Nanobody variants against a putative phage metallopeptidase domain-containing protein

The nanobody covered a patch of helices and neighboring loops on its target, a putative phage metallopeptidase domain-containing protein. The surface mixed charged side chains with leucines and histidines. All structures and binding effects described here were computed, and none was measured.

Target sequence: MRYEHAPDIQQRVLKIARVLRMDYVNPARVICIRSYGSTARALARIWAFPKIFQVALNFKPYYIIEVISHLFDRLDEVEQDKTLIHELLHVPKTFSGGLVPHAYFDKRIDRKTVEELYRRYISQIHAESG

Starting nanobody: QVQLQESGGGLVQPGGSLRLSCAASGFTPNILFDSWVRQAPGEGREWVSDIRWSDDKTFYADSVKGRFTIARDNVKNTLYLLMDSLKSDDTAVYYCARASLSQDFGREIEIHWGQGTQVTVSS

Here is the predicted structure of the unmutated complex.
């Protein structure tokens, strides 16, 4: 298992957050990592930074978005962007270091929601370029 | 759900060729890859090849690169593995597999497996 900073993913995540108006996302405190040799059956993961660690280490909240290289890097760009949108939806508006669960009351982080946000994202970047 | 059924295995001499087929039936939404995976006796499963659903881009393990070819026939809903220059260490049960995105909440991968077909390479 090996981890490396992923500046390419970093740029993409911050662009997505900006275009989708996720203004609560602090760009200095979302860190993107690429992992190699993972046995996870996921395209990416987001890591919380629980309050007890923040207090113990005197840190502000952070989030880590990990892309699992042998799965993520083989996807086309459409599925890569959708994967990154999905992980960003786990970041709460409070930016607390906690995670929004996949289902909470009547709100869902699911494929339908990600597809809708992807359409909005693509529509906005095409309008900006053209 | 999707059902995968392999065929085309058999006994072949070293240097010979085989074509494996994997017929898919049923529905699978959000397919990412179709794959061939093999398992030799007493060994774990070894990835052999992928074909990406969106654009048919192919990927191969180093141990088979240049000798094996993965292909997909979308009309027949069939995945193929063309195996050339077979060696004794290619002897294994070959499985086809389909990786798709979970329909629930996450970007997790679901894998559907076939039953396997035996390939034996011996003189």
């Amino acid at each position: 298992m090996r981890y490396e900073h992923a500046p390419d993913i970093q740029q993409r995540v911050l662009k997505i957050a900006r275009v989708l108006r996720m203004d609560y996302v602090n760009p200095a405190r979302v860190i993107c990592i690429r992992s190699y040799g993972s046995t996870a059956r996921a395209l990416a993961r987001i890591w919380a930074f629980p309050k007890i660690f923040q207090v113990a280490l005197n840190f502000k909240p952070y989030y880590i978005i990990e892309v699992i290289s042998h799965l993520f890097d083989r996807l086309d760009e459409v599925e890569q962007d959708k994967t990154l949108i999905h992980e960003l939806l786990h970041v709460p508006k409070t930016f607390s270091g906690g995670l929004v669960p996949h289902a909470y009351f009547d709100k869902r982080i699911d494929r339908k929601t990600v597809e809708e946000l992807y359409r909005r994202y693509i529509s906005q970047i095409h309008a900006e370029s053209g | 759900q999707v059902q995968l059924q392999e065929s085309g295995g058999g006994l072949v001499q070293p240097g010979g060729s085989l074509r494996l087929s994997c017929a898919a039936s049923g529905f699978t939404p959000n397919i990412l890859f179709d794959s061939w995976v093999r398992q030799a006796p007493g060994e774990g499963r070894e990835w052999v090849s992928d074909i990406r659903w969106s654009d048919d881009k192919t990927f191969y393990a180093d141990s088979v690169k240049g000798r094996f070819t993965i292909a997909r026939d979308n009309v027949k809903n069939t995945l193929y593995l063309l195996m050339d220059s077979l060696k004794s260490d290619d002897t294994a049960v070959y499985y086809c597999a389909r990786a798709s995105l979970s329909q629930d909440f996450g970007r997790e991968i679901e894998i559907h497996w076939g039953q396997g077909t035996q390939v034996t390479v011996s003189s």

Residues are numbered sequentially along each chain, not by an antibody scheme. Every edit was to the binder, and each variant was built on the running best.

1. L32F/D50S/R52N changed CDR1 and CDR2. Binder L32 had rested against target L43 and L75, while D50 formed a salt bridge with target R74 and R52 hydrogen-bonded to that arginine's backbone. Following these edits, the target was predicted to be bound far worse than by the starting design. No reliable pose emerged. Losing the charge pairing may have hurt, but the edits were not separated.

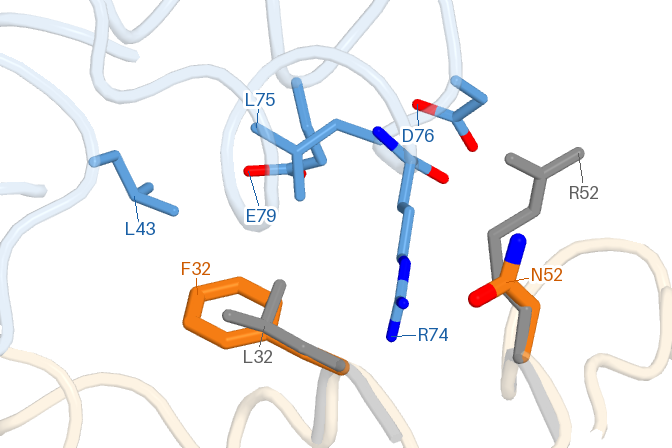
R52N and L32F overlaid on the earlier pose near target L43, R74 and L75, with old side chains gray, new ones orange and target residues blue. These views use one predicted model apiece and draw its polar contacts as dashes; a bond that most other predictions lack is treated as absent in the text.

2. E110D/I111F altered CDR3, where E110 had no lasting contact and I111 lay against target R41. The takeaway was a large predicted improvement in binding. Binder D110 formed a salt bridge with target R41, F111 settled against target L71, and binder E108 gained contact with target A42. The pair probably gave both the arginine and the leucine chemically better-suited partners. Both edits were carried forward.

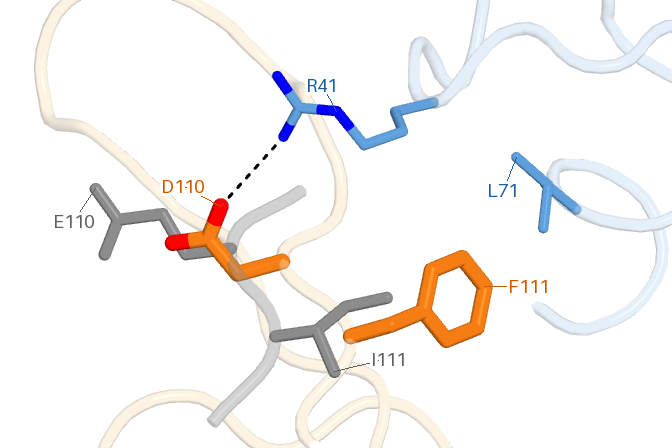
E110D and I111F with target R41 and L71.

3. N30W/F105L/I109L spanned CDR1 and CDR3. N30 had grazed target R111, F105 had leaned on target H102, R108 and D110, and I109 had nestled against target L43 and L71. Next to the running best, this variant was predicted to bind worse. W30 pressed against target R111 and L109 kept the isoleucine's contacts, but L105 lost target R108 and the backbone hydrogen bonds to target H86 and H102. Binder F111 also left target L71. No single edit could be blamed.

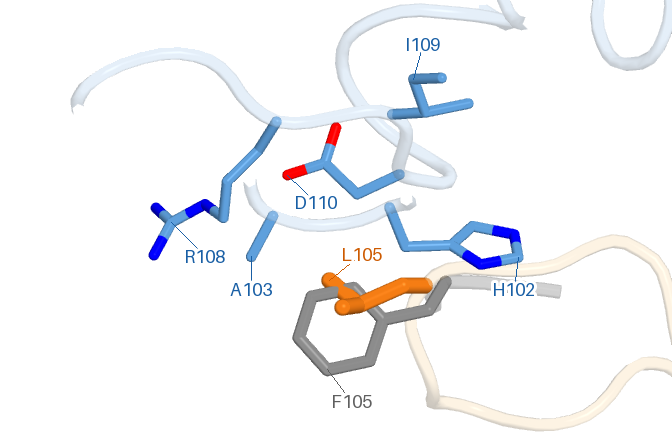
F105L with target H102, R108 and D110.

4. I109Y replaced the CDR3 isoleucine that touched target L43 and L71 while its backbone paired with that of target R41. Looking at I109Y, the computed binding verdict was strongly unfavorable. The variant could not be placed with confidence, suggesting that a phenol ring was too large for the space beside the leucines.

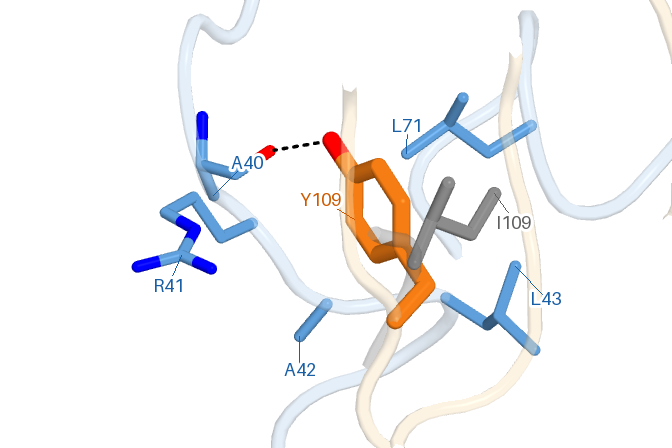
I109Y with target R41, L43 and L71.

5. G106S added a small polar side chain in CDR3, where glycine had only brushed target H86 and H102. Following G106S, the target was expected to be bound about as well as by the running best. Serine made the same faint contacts, though binder R107 lost its backbone hydrogen bond with target L43. There seemed to be room for serine but little for it to grip, and the edit was not kept.

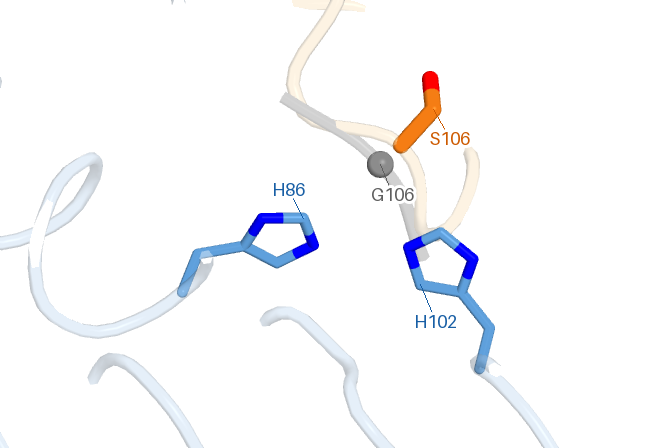
G106S with target H86 and H102.

6. R52G removed the CDR2 side chain that hydrogen-bonded to the backbone of target R74 and L75 and lay along the latter. The takeaway for R52G was that predicted binding deteriorated sharply. Glycine made no persistent contact, and a new one between binder L32 and target E79 did not compensate. Arginine's reach and hydrogen-bond donors probably mattered, and glycine may also have loosened the loop.

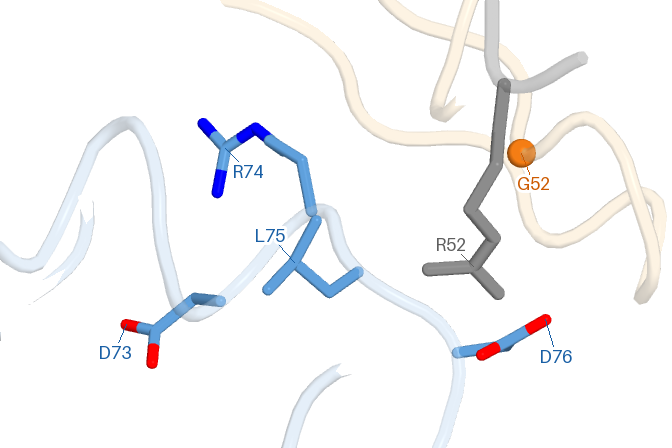
R52G with target D73, R74, L75 and D76.

7. R107Q changed a CDR3 arginine that formed a salt bridge with target E79, hydrogen-bonded to target L43, E79 and T83, and lay against target K82, T83 and H86. Next to the running best, the R107Q variant was modelled as binding worse. Glutamine touched and hydrogen-bonded to target H86 alone, and binder E108 lost target A42. A shorter, neutral side chain apparently could not replace the link to the acidic residue.

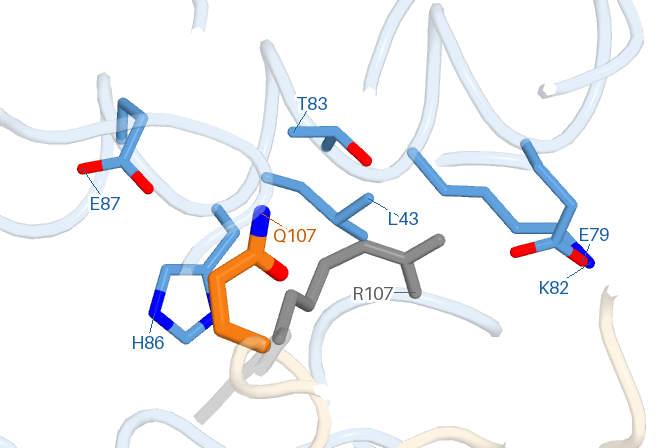
R107Q with target E79, K82, T83 and H86.

8. S54Y/F59E/F105Y involved CDR2 and CDR3. S54 had hydrogen-bonded to target D76, F59 had flanked target R74, and F105 had contacted target H102, R108 and D110. Looking at the combination, the predicted binding verdict was heavily unfavorable. No dependable pose was found. Crowding at position 54 or loss of the ring at 59 was plausible, but neither was isolated.

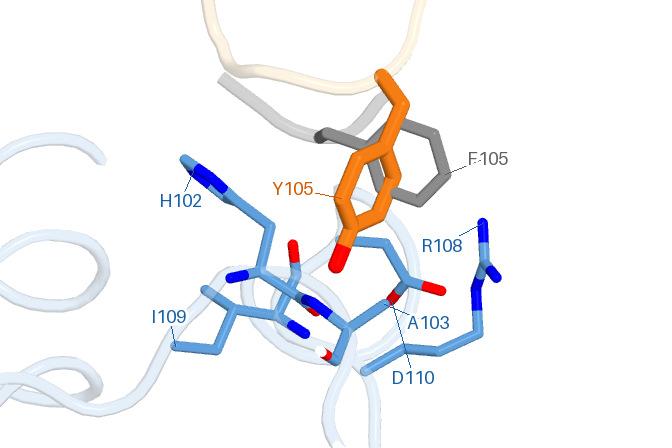
F105Y overlaid on the earlier pose near target H102, R108 and D110.

9. N30Y put an aromatic ring in CDR1, where asparagine had skimmed target R111. Following N30Y, the target was predicted to be bound less well than by the running best. Tyrosine's contact was just as marginal, and binder E108 lost touch with target A42. These small changes did not clearly explain the decline.

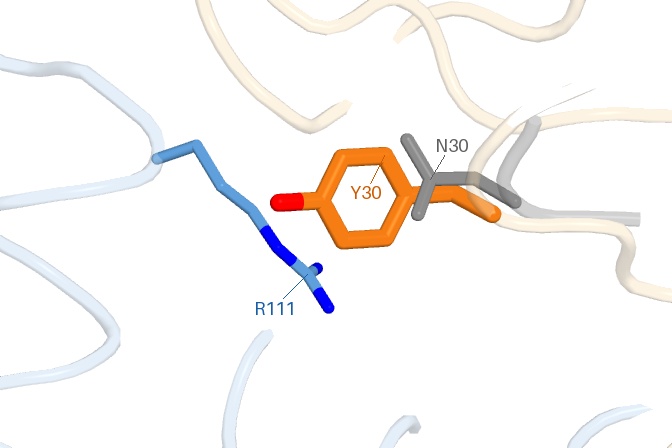
N30Y with target R111.

10. L32P/E108D changed the CDR1 leucine resting on target L75 and the CDR3 glutamate that paired with target R41 and touched target A42. The takeaway was that computed binding deteriorated. Both new residues made only glancing contact. Binder R52 shifted a hydrogen bond from target R74 to D73, and binder F111 lost target L71, despite added contacts with target D76 and E79. Aspartate may have been too short for the salt bridge, or proline may have distorted CDR1.

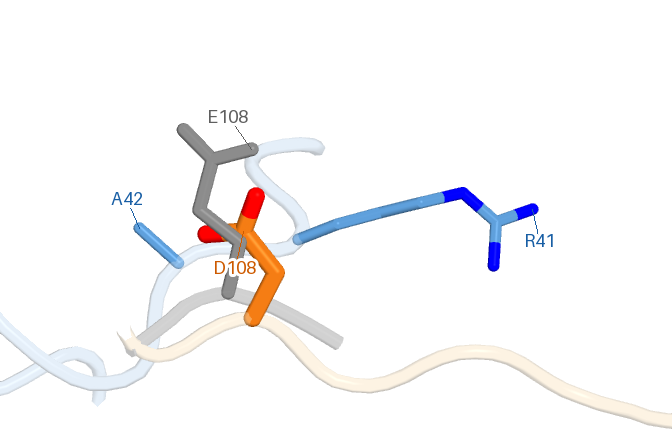
E108D with target R41 and A42.

11. L32F/G106F enlarged the leucine beside target L75 and the glycine close to target H86 and H102. Next to the running best, this variant was predicted to bind far worse. F32 reached target L43, R74 and L75, and F106 met target H86, R111 and V114. However, binder R52 lost target L75, and binder S54 lost its hydrogen bond to target D76. The added bulk may have pushed CDR2 out of position.

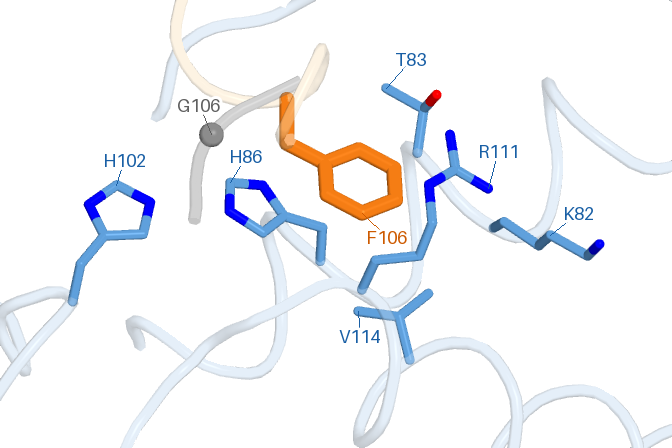
G106F with target H86, H102, R111 and V114.

12. I109W placed the largest side chain where isoleucine had fitted against target L43 and L71. Looking at I109W, the modelled binding verdict was strongly unfavorable. As with tyrosine, no trustworthy pose resulted, which again pointed to limited room.

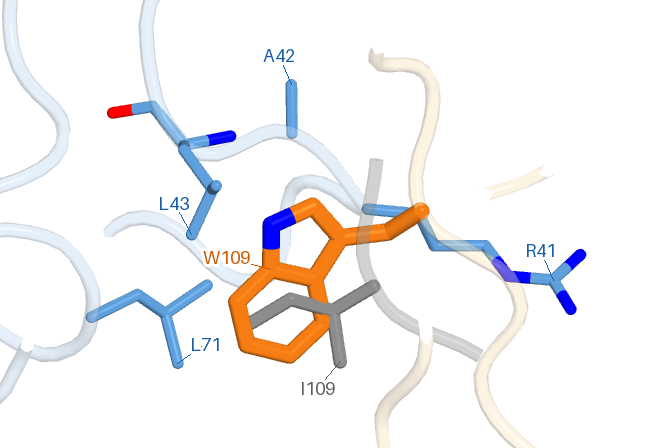
I109W with target R41, L43 and L71.

13. F105G removed the CDR3 ring lying on target H102, R108 and D110, at a position whose backbone hydrogen-bonded to target H86 and H102. Following F105G, the target was predicted to be bound better than by the running best. Only the backbone bond to target H86 remained, so the contacts did not explain the gain. Glycine may have let the loop relax. The edit was carried forward.

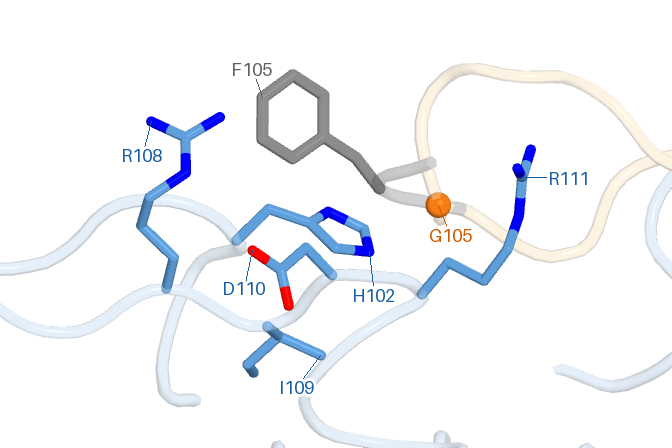
F105G with target H102, R108 and D110.

14. S54Y/I109Q replaced the serine bonded to target D76 and the isoleucine against target L43 and L71. The takeaway was a steep fall in predicted binding. The variant had no convincing pose. A polar amide probably suited the leucines poorly, although tyrosine at 54, also present in variant 8, could have been responsible.

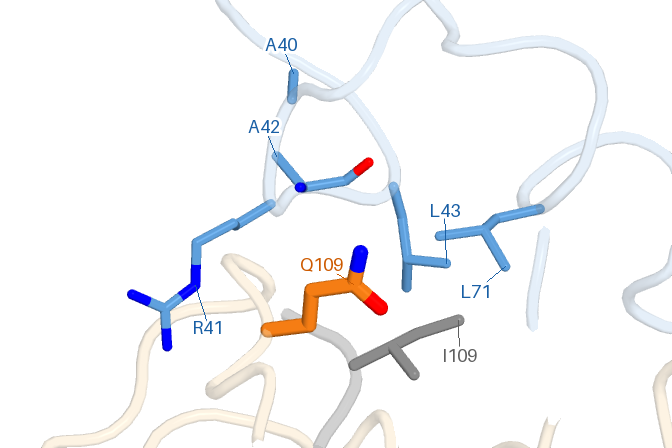
I109Q with target R41, L43 and L71.

15. Q103E/G106K/I109V lay entirely in CDR3. Q103 had lightly touched target R111, G106 had brushed target H86 and H102, and I109 had sat against target L43 and L71. Next to the running best, this variant was predicted to bind better. E103 held no stable contact, K106 lay against target H102, and V109 kept both leucine contacts with added backbone hydrogen bonding to target R41. Lysine's reach or valine's compact shape may have helped, but credit could not be assigned. All three edits were carried forward.

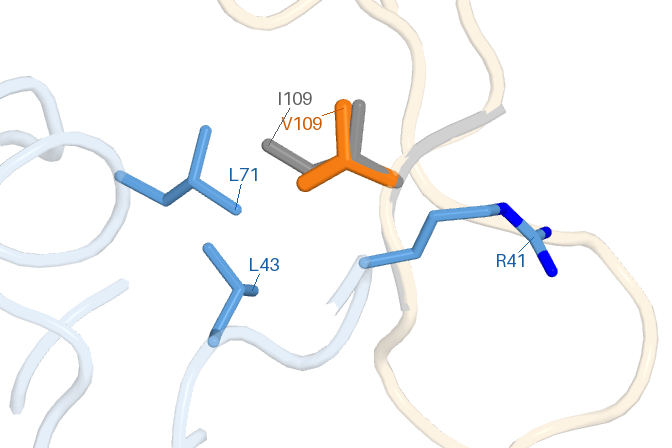
I109V with target R41, L43 and L71.

16. D50R/S54G/R107Y changed the binder's polar partners for target R74, D76 and E79, respectively. Looking at these edits, the predicted binding verdict was severely unfavorable. No pose could be assigned reliably. Together they removed the groups behind those salt bridges and side-chain hydrogen bonds, and arginine at 50 probably repelled target R74.

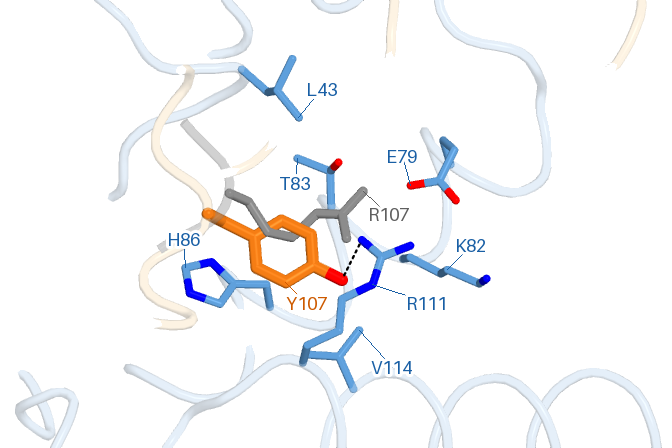
R107Y with target E79, K82, T83 and H86.

The best design overall was variant 15, carrying Q103E/F105G/G106K/I109V/E110D/I111F. It was predicted to bind far better than the start, with a confidently modelled interface.

Final nanobody: QVQLQESGGGLVQPGGSLRLSCAASGFTPNILFDSWVRQAPGEGREWVSDIRWSDDKTFYADSVKGRFTIARDNVKNTLYLLMDSLKSDDTAVYYCARASLSEDGKREVDFHWGQGTQVTVSS

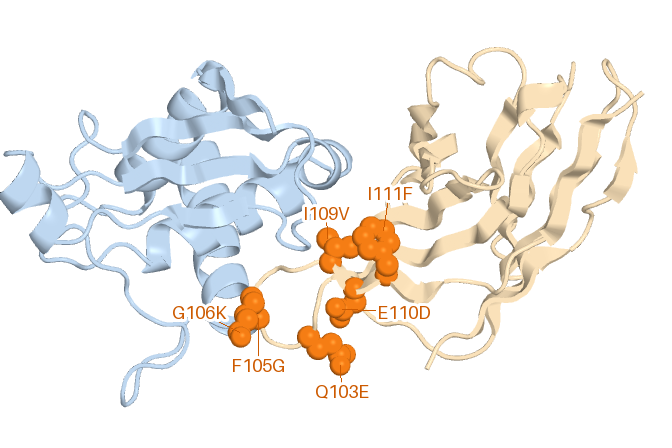
The whole final complex, with the target pale blue, the binder pale orange and side chains that differ from the start as orange spheres.

The predictions favored a binder that surrounded target R74 with an acid at position 50 and aromatic rings at 33, 47 and 59, although none of these was tested alone. Nearby, they favored arginine at 52 for bonding to the target backbone, with leucine at 32 against target L75 and serine at 54 facing target D76.

In CDR3, they favored arginine at 107 for target E79 and T83, and a compact, branched hydrophobic residue at 109, valine or isoleucine, against target L43 and L71. The best arrangement also had acids at 108 and 110 around target R41, phenylalanine at 111 on target L71, glycine at 105 and lysine at 106.

Single edits argued against large aromatics at binder position 109, tyrosine at 30, and giving up the arginine at 52 or 107. Combined edits suggested also avoiding phenylalanine or proline at 32, phenylalanine at 106, tyrosine at 54, and loss of the acid at 50.